Designing a minibinder against a DUF7768 domain-containing protein

The starting design was an 83-residue minibinder that set its second helix and three beta strands against a helical surface of a DUF7768 domain-containing protein. All structures and outcomes here were predicted rather than measured, and real binding may differ.

Target sequence: MSINKFNSEGYYDPTAYEAMTAVEKEEKALRAFRPIVYICSPYAGAVSENIENARKYSRFAVDKGYIPVAPHLLFPQFLNDNNPKERQLGLFFGNALMSKCSEVWVFGDRISAGMEAEIRRAKWKNYRLRYFTNTCEEV

Starting binder sequence: NLSPEELLELFLELYKEKAKEMKEEETVLDVVMETVDEIEEEFGVEIDAMAFDDGGEEQMYFWAAANGEQRLFEAELPKTKYQ

Predicted complex (target, then binder):
Amino acid sequence: MSINKFNSEGYYDPTAYEAMTAVEKEEKALRAFRPIVYICSPYAGAVSENIENARKYSRFAVDKGYIPVAPHLLFPQFLNDNNPKERQLGLFFGNALMSKCSEVWVFGDRISAGMEAEIRRAKWKNYRLRYFTNTCEEV
Amino acid sequence: NLSPEELLELFLELYKEKAKEMKEEETVLDVVMETVDEIEEEFGVEIDAMAFDDGGEEQMYFWAAANGEQRLFEAELPKTKYQ
Repeated sequence: MSINKFNSEGYYDPTAYEAMTAVEKEEKALRAFRPIVYICSPYAGAVSENIENARKYSRFAVDKGYIPVAPHLLFPQFLNDNNPKERQLGLFFGNALMSKCSEVWVFGDRISAGMEAEIRRAKWKNYRLRYFTNTCEEV
Repeated sequence: NLSPEELLELFLELYKEKAKEMKEEETVLDVVMETVDEIEEEFGVEIDAMAFDDGGEEQMYFWAAANGEQRLFEAELPKTKYQ
């Protein structure tokens, strides 16, 4: 059980090593196949209610086997939403995060101006859009 | 290979040309998106931009990745034909 790959007593075989590496790569690729979804839902207005709902929508995505990204649950913690430039910076960062998601999930019956912008970007970039009610029923 | 700074300058020049020929039904965001698409297609680079209004002046966040680096810029957009 020597780690010396040129030692005939060490059991090292380049072909066996390459085969194990291929198996490890395939397993890593399978683990990386966990789709990330962008959670698109209201934030402004009834902020406390909208945060609670965004948490619900995110948990729904978890239960479906997705990794949720909800920028409006994250960025307001350290960007000042009352500062117009910082609000816009958060929206710009959200666009970057959306580009790393497999799908964009839109929740609720009413589409805010911010949600319209996110949907418009998703259409511009040909991201997959899926629509859900506020009770997480796909439309 | 264009640097992130050179990509910003190229974006602003191309946007300025498009903004002067902007149709009435188009928005600043439409022109920004068209400009992003044209540069990415022509140069095979990754950039992004988002316009916003700051006190009556159109501002933009611009991001570019080139030459192993990435940069975020804040820049003023040239005025459109309707501004």

On the binder's sheet, Asp48, Met50, Tyr61, Trp63 and Leu72 gathered around the target's Phe92, while Phe52 lay against the target's Lys85 and Gln88. The binder's helix met the target's Trp124 through Met33, Val36 and Asp37. Around these aromatic side chains, acidic binder residues paired with the target's Lys85, Arg120, Arg121 and Lys125. Each design below was made from, and compared with, the best one so far, called the template. Substitutions always refer to the binder.

1. Thr27→Ser/Asp53→Glu changed a loop residue that hydrogen-bonded to the target's Arg120 and a first-strand residue with no lasting target contact. Of the template and this design, neither was predicted to be the better binder, so the template stayed. Ser27 only grazed Arg120, which suggested that the original hydrogen bond contributed little.

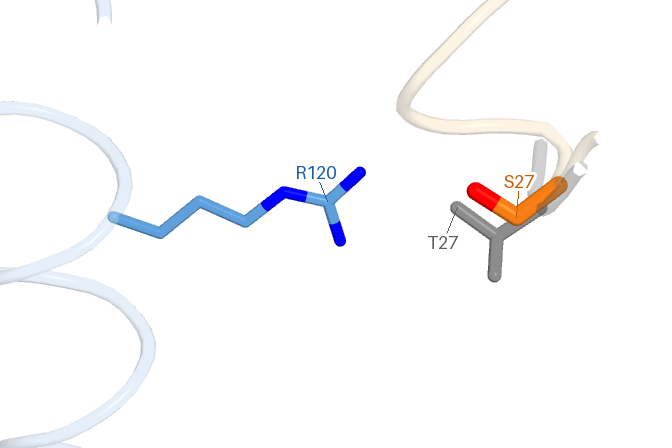
Thr27→Ser beside the target's Arg120, with the old side chain in gray, the new one in orange and target residues in blue. Throughout, dashed lines are the polar contacts of just the one model drawn; some don't hold up in repeat predictions, and the text doesn't count them.

2. Glu40→Asn/Phe52→Ser replaced a helix residue salt-bridged to the target's Lys125 and the ring resting on the target's Lys85 and Gln88. For predicted binding, the pair was strongly detrimental and was dropped. The binder could not be placed reliably, leaving no new contacts to read. Serine is too small to cover the same surface as phenylalanine, a plausible cause, although either substitution could have contributed.

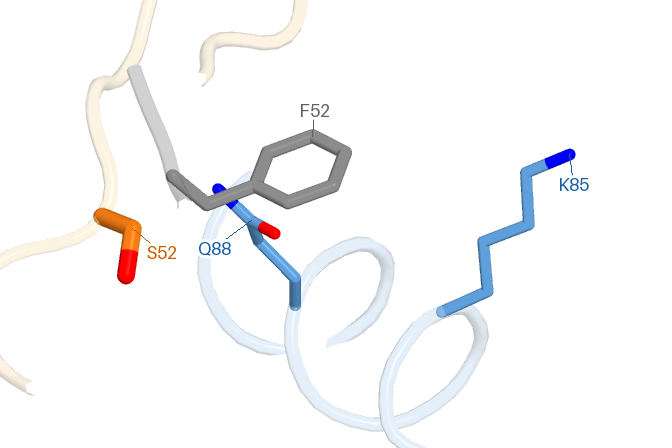
Phe52→Ser with the target's Lys85 and Gln88.

3. Asp48→Tyr/Phe52→His altered the first strand, where Asp48 touched the target's Phe92 and paired with its Arg121, and Phe52 covered its Lys85 and Gln88. The prediction marked this design as sharply affinity-reducing, and it was set aside. No dependable binding arrangement emerged. Tyrosine removed a charge and added bulk, while histidine offered a smaller, more polar ring, and either might have unsettled the sheet's fit.

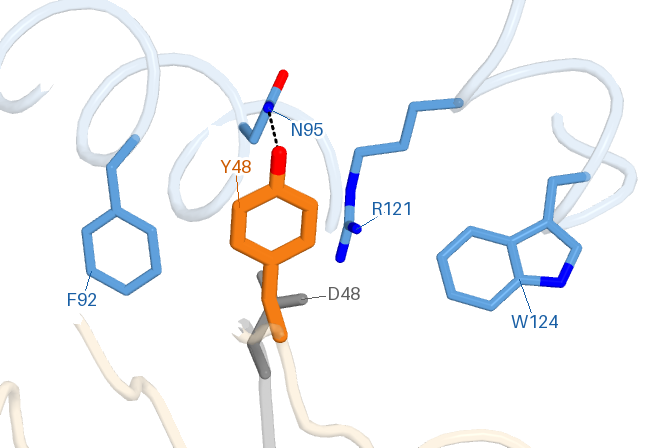
Asp48→Tyr among the target's Phe92, Asn95, Arg121 and Trp124.

4. Val36→Trp/Phe52→Asn enlarged a helix residue touching the target's Trp124 and put a small amide in place of the ring on the target's Lys85 and Gln88. Of the two designs, the template was by far the better predicted binder. The variant's position on the target was uncertain. Crowding near Trp124 was possible, as was a loss of nonpolar packing at binder position 52.

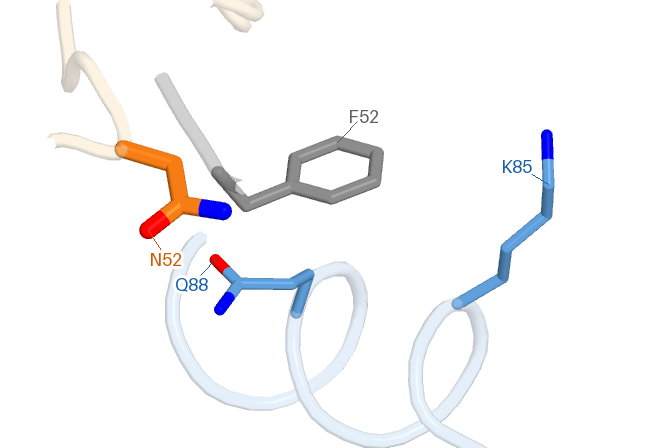
Phe52→Asn next to the target's Lys85 and Gln88.

5. Phe52→Asn/Phe62→Leu repeated that substitution opposite the target's Lys85 and Gln88, along with one at a second-strand residue that only brushed the target's Phe92. For modelled binding, the combination was very harmful, and the template stood. Again the complex had no trustworthy arrangement. Phe52 was never changed alone, but the same result with different partners pointed to a need for its large ring.

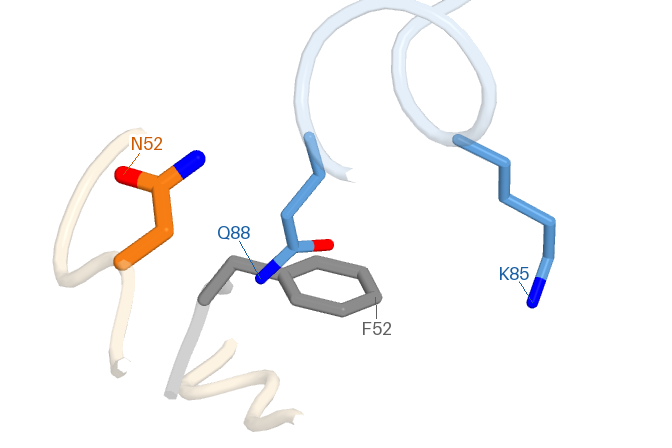
Phe52→Asn, shown with Lys85 and Gln88 of the target.

6. Glu40→Gln/Tyr61→Phe neutralized the partner of the target's Lys125 and removed the hydroxyl from a second-strand tyrosine. Tyr61 had hydrogen-bonded to the backbone of the target's Lys85 and lain against its Gln88, Leu89 and Phe92. The pair was predicted to be affinity-enhancing and became the template. Phe61 kept the packing without the hydrogen bond, and Gln40 made no consistent contact. Along the binder's helix, Leu29 reached the target's Ala117, and Glu34 met its Trp124 while Val36 lost that contact. A wholly nonpolar ring may have suited the patch around Leu89 and Phe92, though the credit could not be divided between the substitutions.

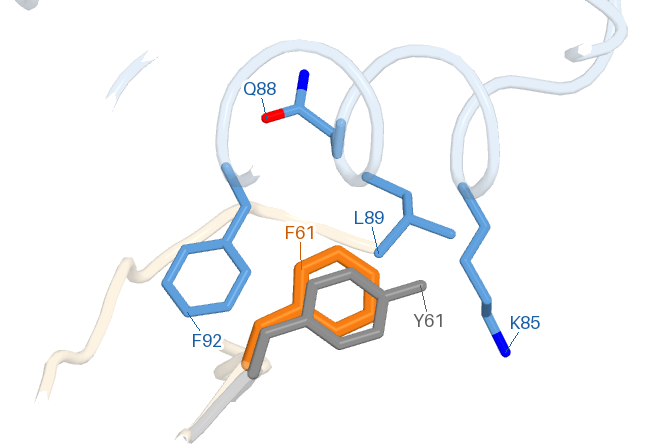
Tyr61→Phe with the target's Lys85, Gln88, Leu89 and Phe92.

7. Leu29→Glu/Phe52→Tyr put a charge on the helix residue touching the target's Ala117 and Arg120, and a hydroxyl on the ring over its Lys85 and Gln88. Neither this design nor the template emerged as the better computed binder, and the substitutions were not kept. Glu29 found no stable partner, and Tyr52 retained only Gln88. The binder's Glu74 also stopped packing against the target's Lys85. Tyrosine seemed tolerable at position 52, consistent with a need for a six-membered aromatic ring.

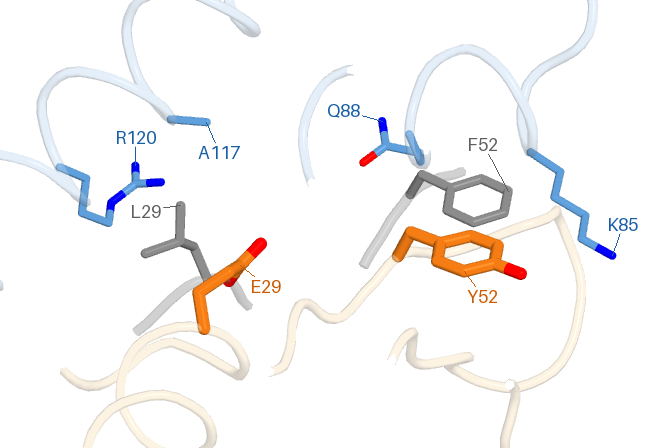
Phe52→Tyr and Leu29→Glu with the target's Lys85, Gln88, Ala117 and Arg120.

8. Leu29→Glu/Asp30→Glu again replaced the leucine on the target's Ala117 and Arg120, and also lengthened the neighboring acid that paired with Arg120. For predicted binding, this was beneficial, and both substitutions entered the template. Glu29 now lay along Arg120 and took over the salt bridge, while Glu30 rested on the target's Trp124. The binder's Asp37 gained a salt bridge to the target's Lys125. Since Glu29 had found no partner in the previous design, its usefulness probably depended on its surroundings, with the longer Glu30 perhaps leaving Arg120 free for it.

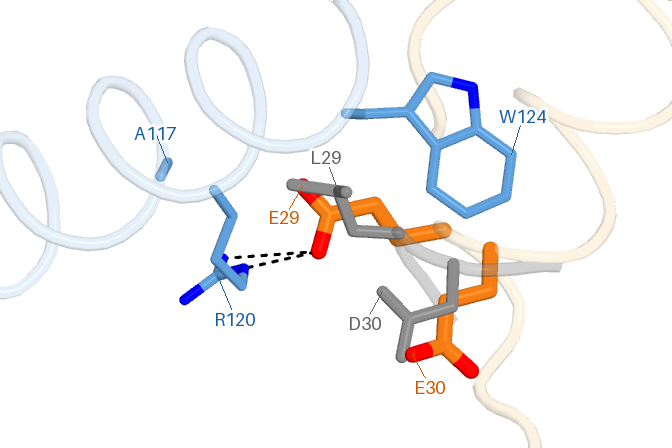
Leu29→Glu and Asp30→Glu with the target's Ala117, Arg120 and Trp124.

9. Asp37→Glu/Met50→Gln lengthened the helix acid that bonded to the target's Trp124 and Lys125, and replaced the strand methionine nestled against its Gln88, Leu91 and Phe92. The design was computed to be strongly affinity-reducing and was discarded. Glu37 hydrogen-bonded to Trp124 and leaned on it, but lost the salt bridge. Gln50 still touched Leu91 and Phe92, and formed hydrogen bonds to the target's Gln88, Asn95 and nearby backbone. Burying an amide means stripping water from it, and those bonds may not have repaid the cost. The lost salt bridge could also have mattered.

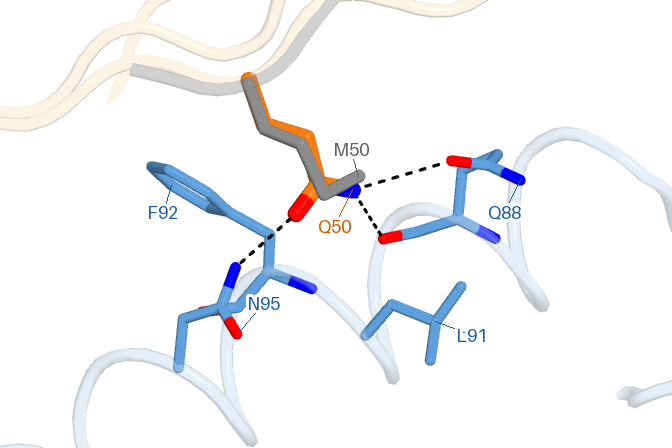
Met50→Gln among the target's Gln88, Leu91, Phe92 and Asn95.

10. Glu34→Lys/Gln40→Glu reversed the charge of a helix residue on the target's Trp124 and restored the acid where glutamine hardly reached the target's Lys125. Neither design was expected to bind better than the other, so the template was retained. Lys34 still lay against Trp124, and Glu40 regained its salt bridge. Unless the effects cancelled, neither that bridge nor the sign of the charge at position 34 appeared important.

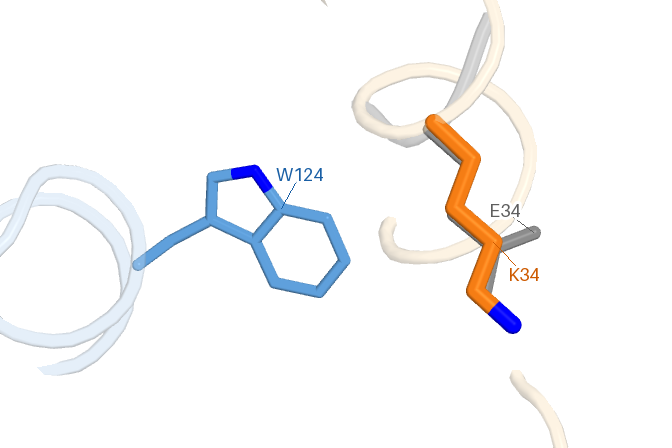
Glu34→Lys beside the target's Trp124.

11. Glu34→Val/Trp63→Ile introduced branched nonpolar side chains at a helix position touching the target's Trp124 and a second-strand position touching its Phe92. For computed binding, the pair was severely detrimental and was not carried forward. No reliable placement of the binder was found. Isoleucine may have lacked the reach of tryptophan, but the valine could also have been responsible.

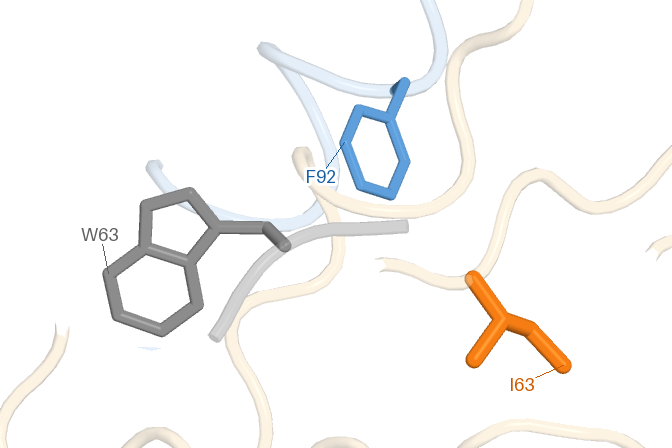
Trp63→Ile near the target's Phe92, with the variant superimposed on the template's pose.

12. Glu30→Asn/Glu74→Arg shortened a helix residue lying on the target's Trp124 and reversed the third-strand charge that both touched and salt-bridged the target's Lys85. The predicted effect was a large loss of affinity, leaving the template in place. Asn30 scarcely reached Trp124, and Arg74 sat against Lys85, bringing positive charges together. Repulsion was a likely cause, possibly compounded by thinner packing on Trp124.

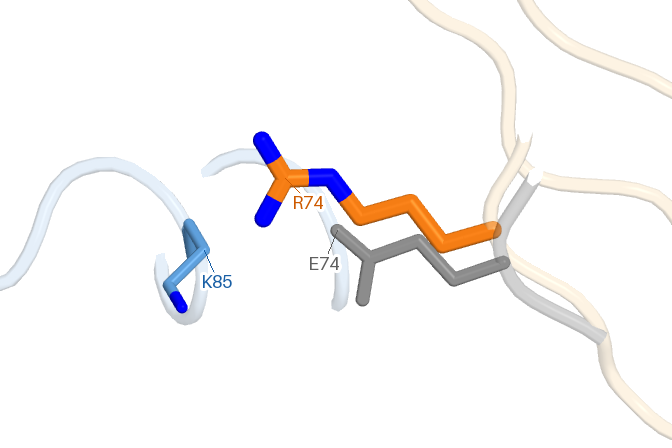
Glu74→Arg beside the target's Lys85.

13. Gln59→Ser/Trp63→Arg changed the second strand, where Gln59 had no persistent target contact and Trp63 rested on the target's Phe92. Of the two designs, the variant was the better predicted binder, and it became the template. Arg63 kept the contact with Phe92 and extended to the target's Ala96, while the binder's Phe61 gained packing against the target's Lys85. Arginine's long, flexible chain may have followed this helical surface better than a rigid indole, although a contribution from Ser59 could not be excluded.

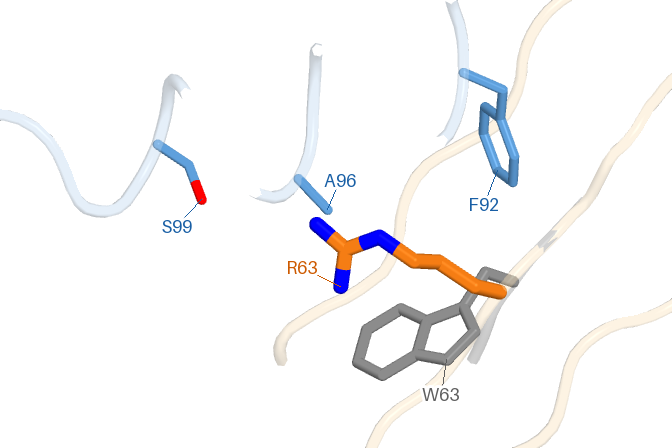
Trp63→Arg with the target's Phe92, Ala96 and Ser99.

14. Glu34→Tyr/Met50→Asp placed a ring at the helix position touching the target's Trp124, and a short acid where methionine met its Gln88, Leu91 and Phe92. For expected binding, this was highly unfavorable, and the design was dropped. Its placement was too uncertain to interpret. A charge against that largely nonpolar patch would probably be costly, in line with the glutamine result at position 50, though the tyrosine's share was unknown.

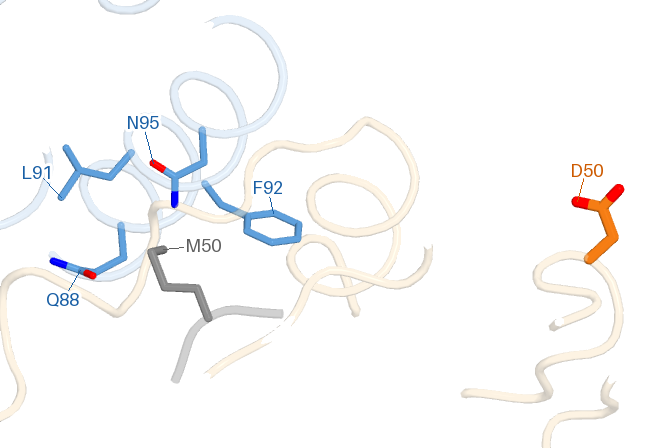
Met50→Asp overlaid on the template's pose, with the target's Gln88, Leu91, Phe92 and Asn95.

15. Gly44→Asp/Gln70→Ser altered a loop residue and a third-strand residue, neither in regular contact with the target. The pair was predicted to be affinity-reducing and was not kept. Neither new side chain engaged the target, and the binder's Glu74 gained packing on the target's Lys85, so the contacts did not explain the decline. The loop may have needed glycine's backbone freedom.

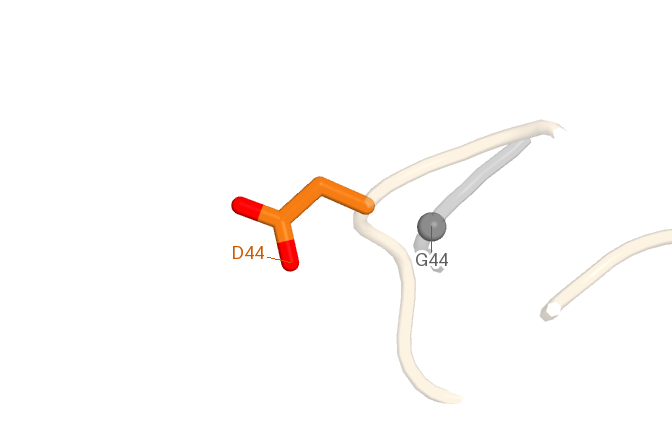
Gly44→Asp, with no target residue near enough to be drawn.

16. Glu34→Asp/Glu74→Gln shortened the acid on the target's Trp124 and neutralized the one paired with its Lys85. Between this design and the template, the template was modelled as the better binder and remained. Asp34 still touched Trp124, while Gln74 made a hydrogen bond to Lys85 in place of the salt bridge. Together with the larger drop in the Arg74 design, this suggested a preference at position 74 for negative over neutral over positive, although both designs carried another substitution.

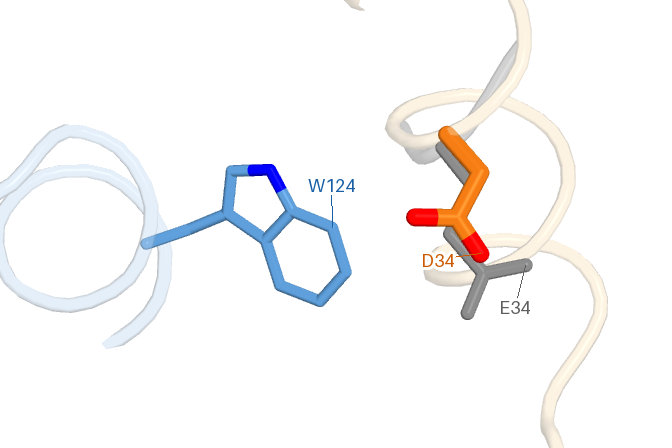
Glu34→Asp beside the target's Trp124.

17. Glu46→Gln/Arg63→Phe neutralized a loop acid salt-bridged to the target's Lys100 and replaced the arginine spanning its Phe92 and Ala96. The prediction classed this design as greatly affinity-reducing, and it was rejected. Gln46 lost its hold on the target, Phe63 touched only Phe92, and on the target's Lys85 the binder's Phe61 lost packing while its Glu74 gained some. The missing salt bridge, the shorter reach at position 63, or both could have accounted for the result.

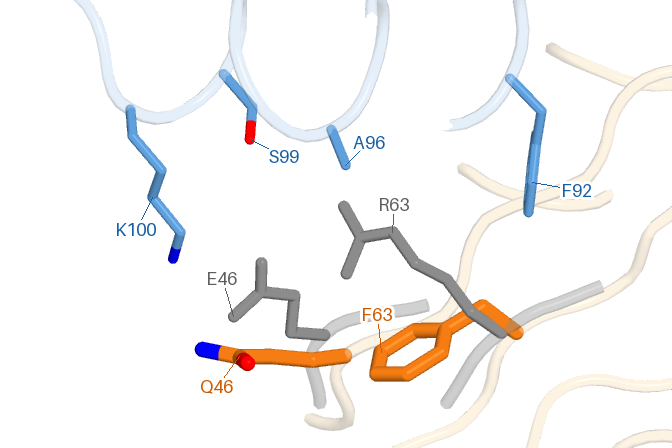
Arg63→Phe and Glu46→Gln with the target's Phe92, Ala96, Ser99 and Lys100.

The best design overall was design 13, which carried Leu29→Glu/Asp30→Glu/Glu40→Gln/Gln59→Ser/Tyr61→Phe/Trp63→Arg. It was predicted to bind far better than the starting design, and its interface was modelled with confidence.

Final binder sequence: NLSPEELLELFLELYKEKAKEMKEEETVEEVVMETVDEIQEEFGVEIDAMAFDDGGEESMFFRAAANGEQRLFEAELPKTKYQ

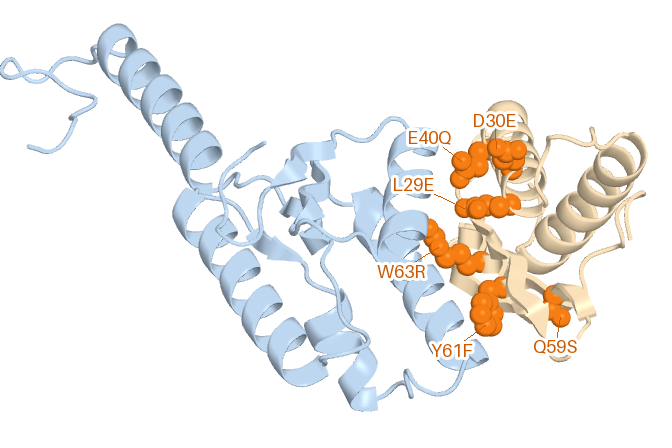
The whole final complex, with the target in pale blue, the binder in pale orange and side chains that differ from the start as orange spheres.

The predictions favored a binder that covered the target's Phe92 and Trp124 and met the surrounding positive charges with acids, though every positional preference was inferred from paired substitutions. On the binder's sheet, that meant nonpolar methionine at 50, phenylalanine or tyrosine at 52, phenylalanine at 61 and a far-reaching side chain at 63, preferably arginine. The binder's Leu72, never varied, completed this patch against the target's Phe92 and Phe93. On the binder's helix, Glu30, Met33, Glu34 and Asp37 surrounded the target's Trp124, and position 40 did not need a charge.

The favored salt bridges joined binder Glu29 to target Arg120, binder Asp37 to target Lys125, binder Glu46 to target Lys100, binder Asp48 to target Arg121, and binder Asp54 and Glu74 to target Lys85. The predictions argued against binders with small or polar replacements for the six-membered ring at 52, an amide or acid at 50, isoleucine or phenylalanine at 63, or loss of the acids at 46, 48 and 74, especially with a positive charge facing the target's Lys85.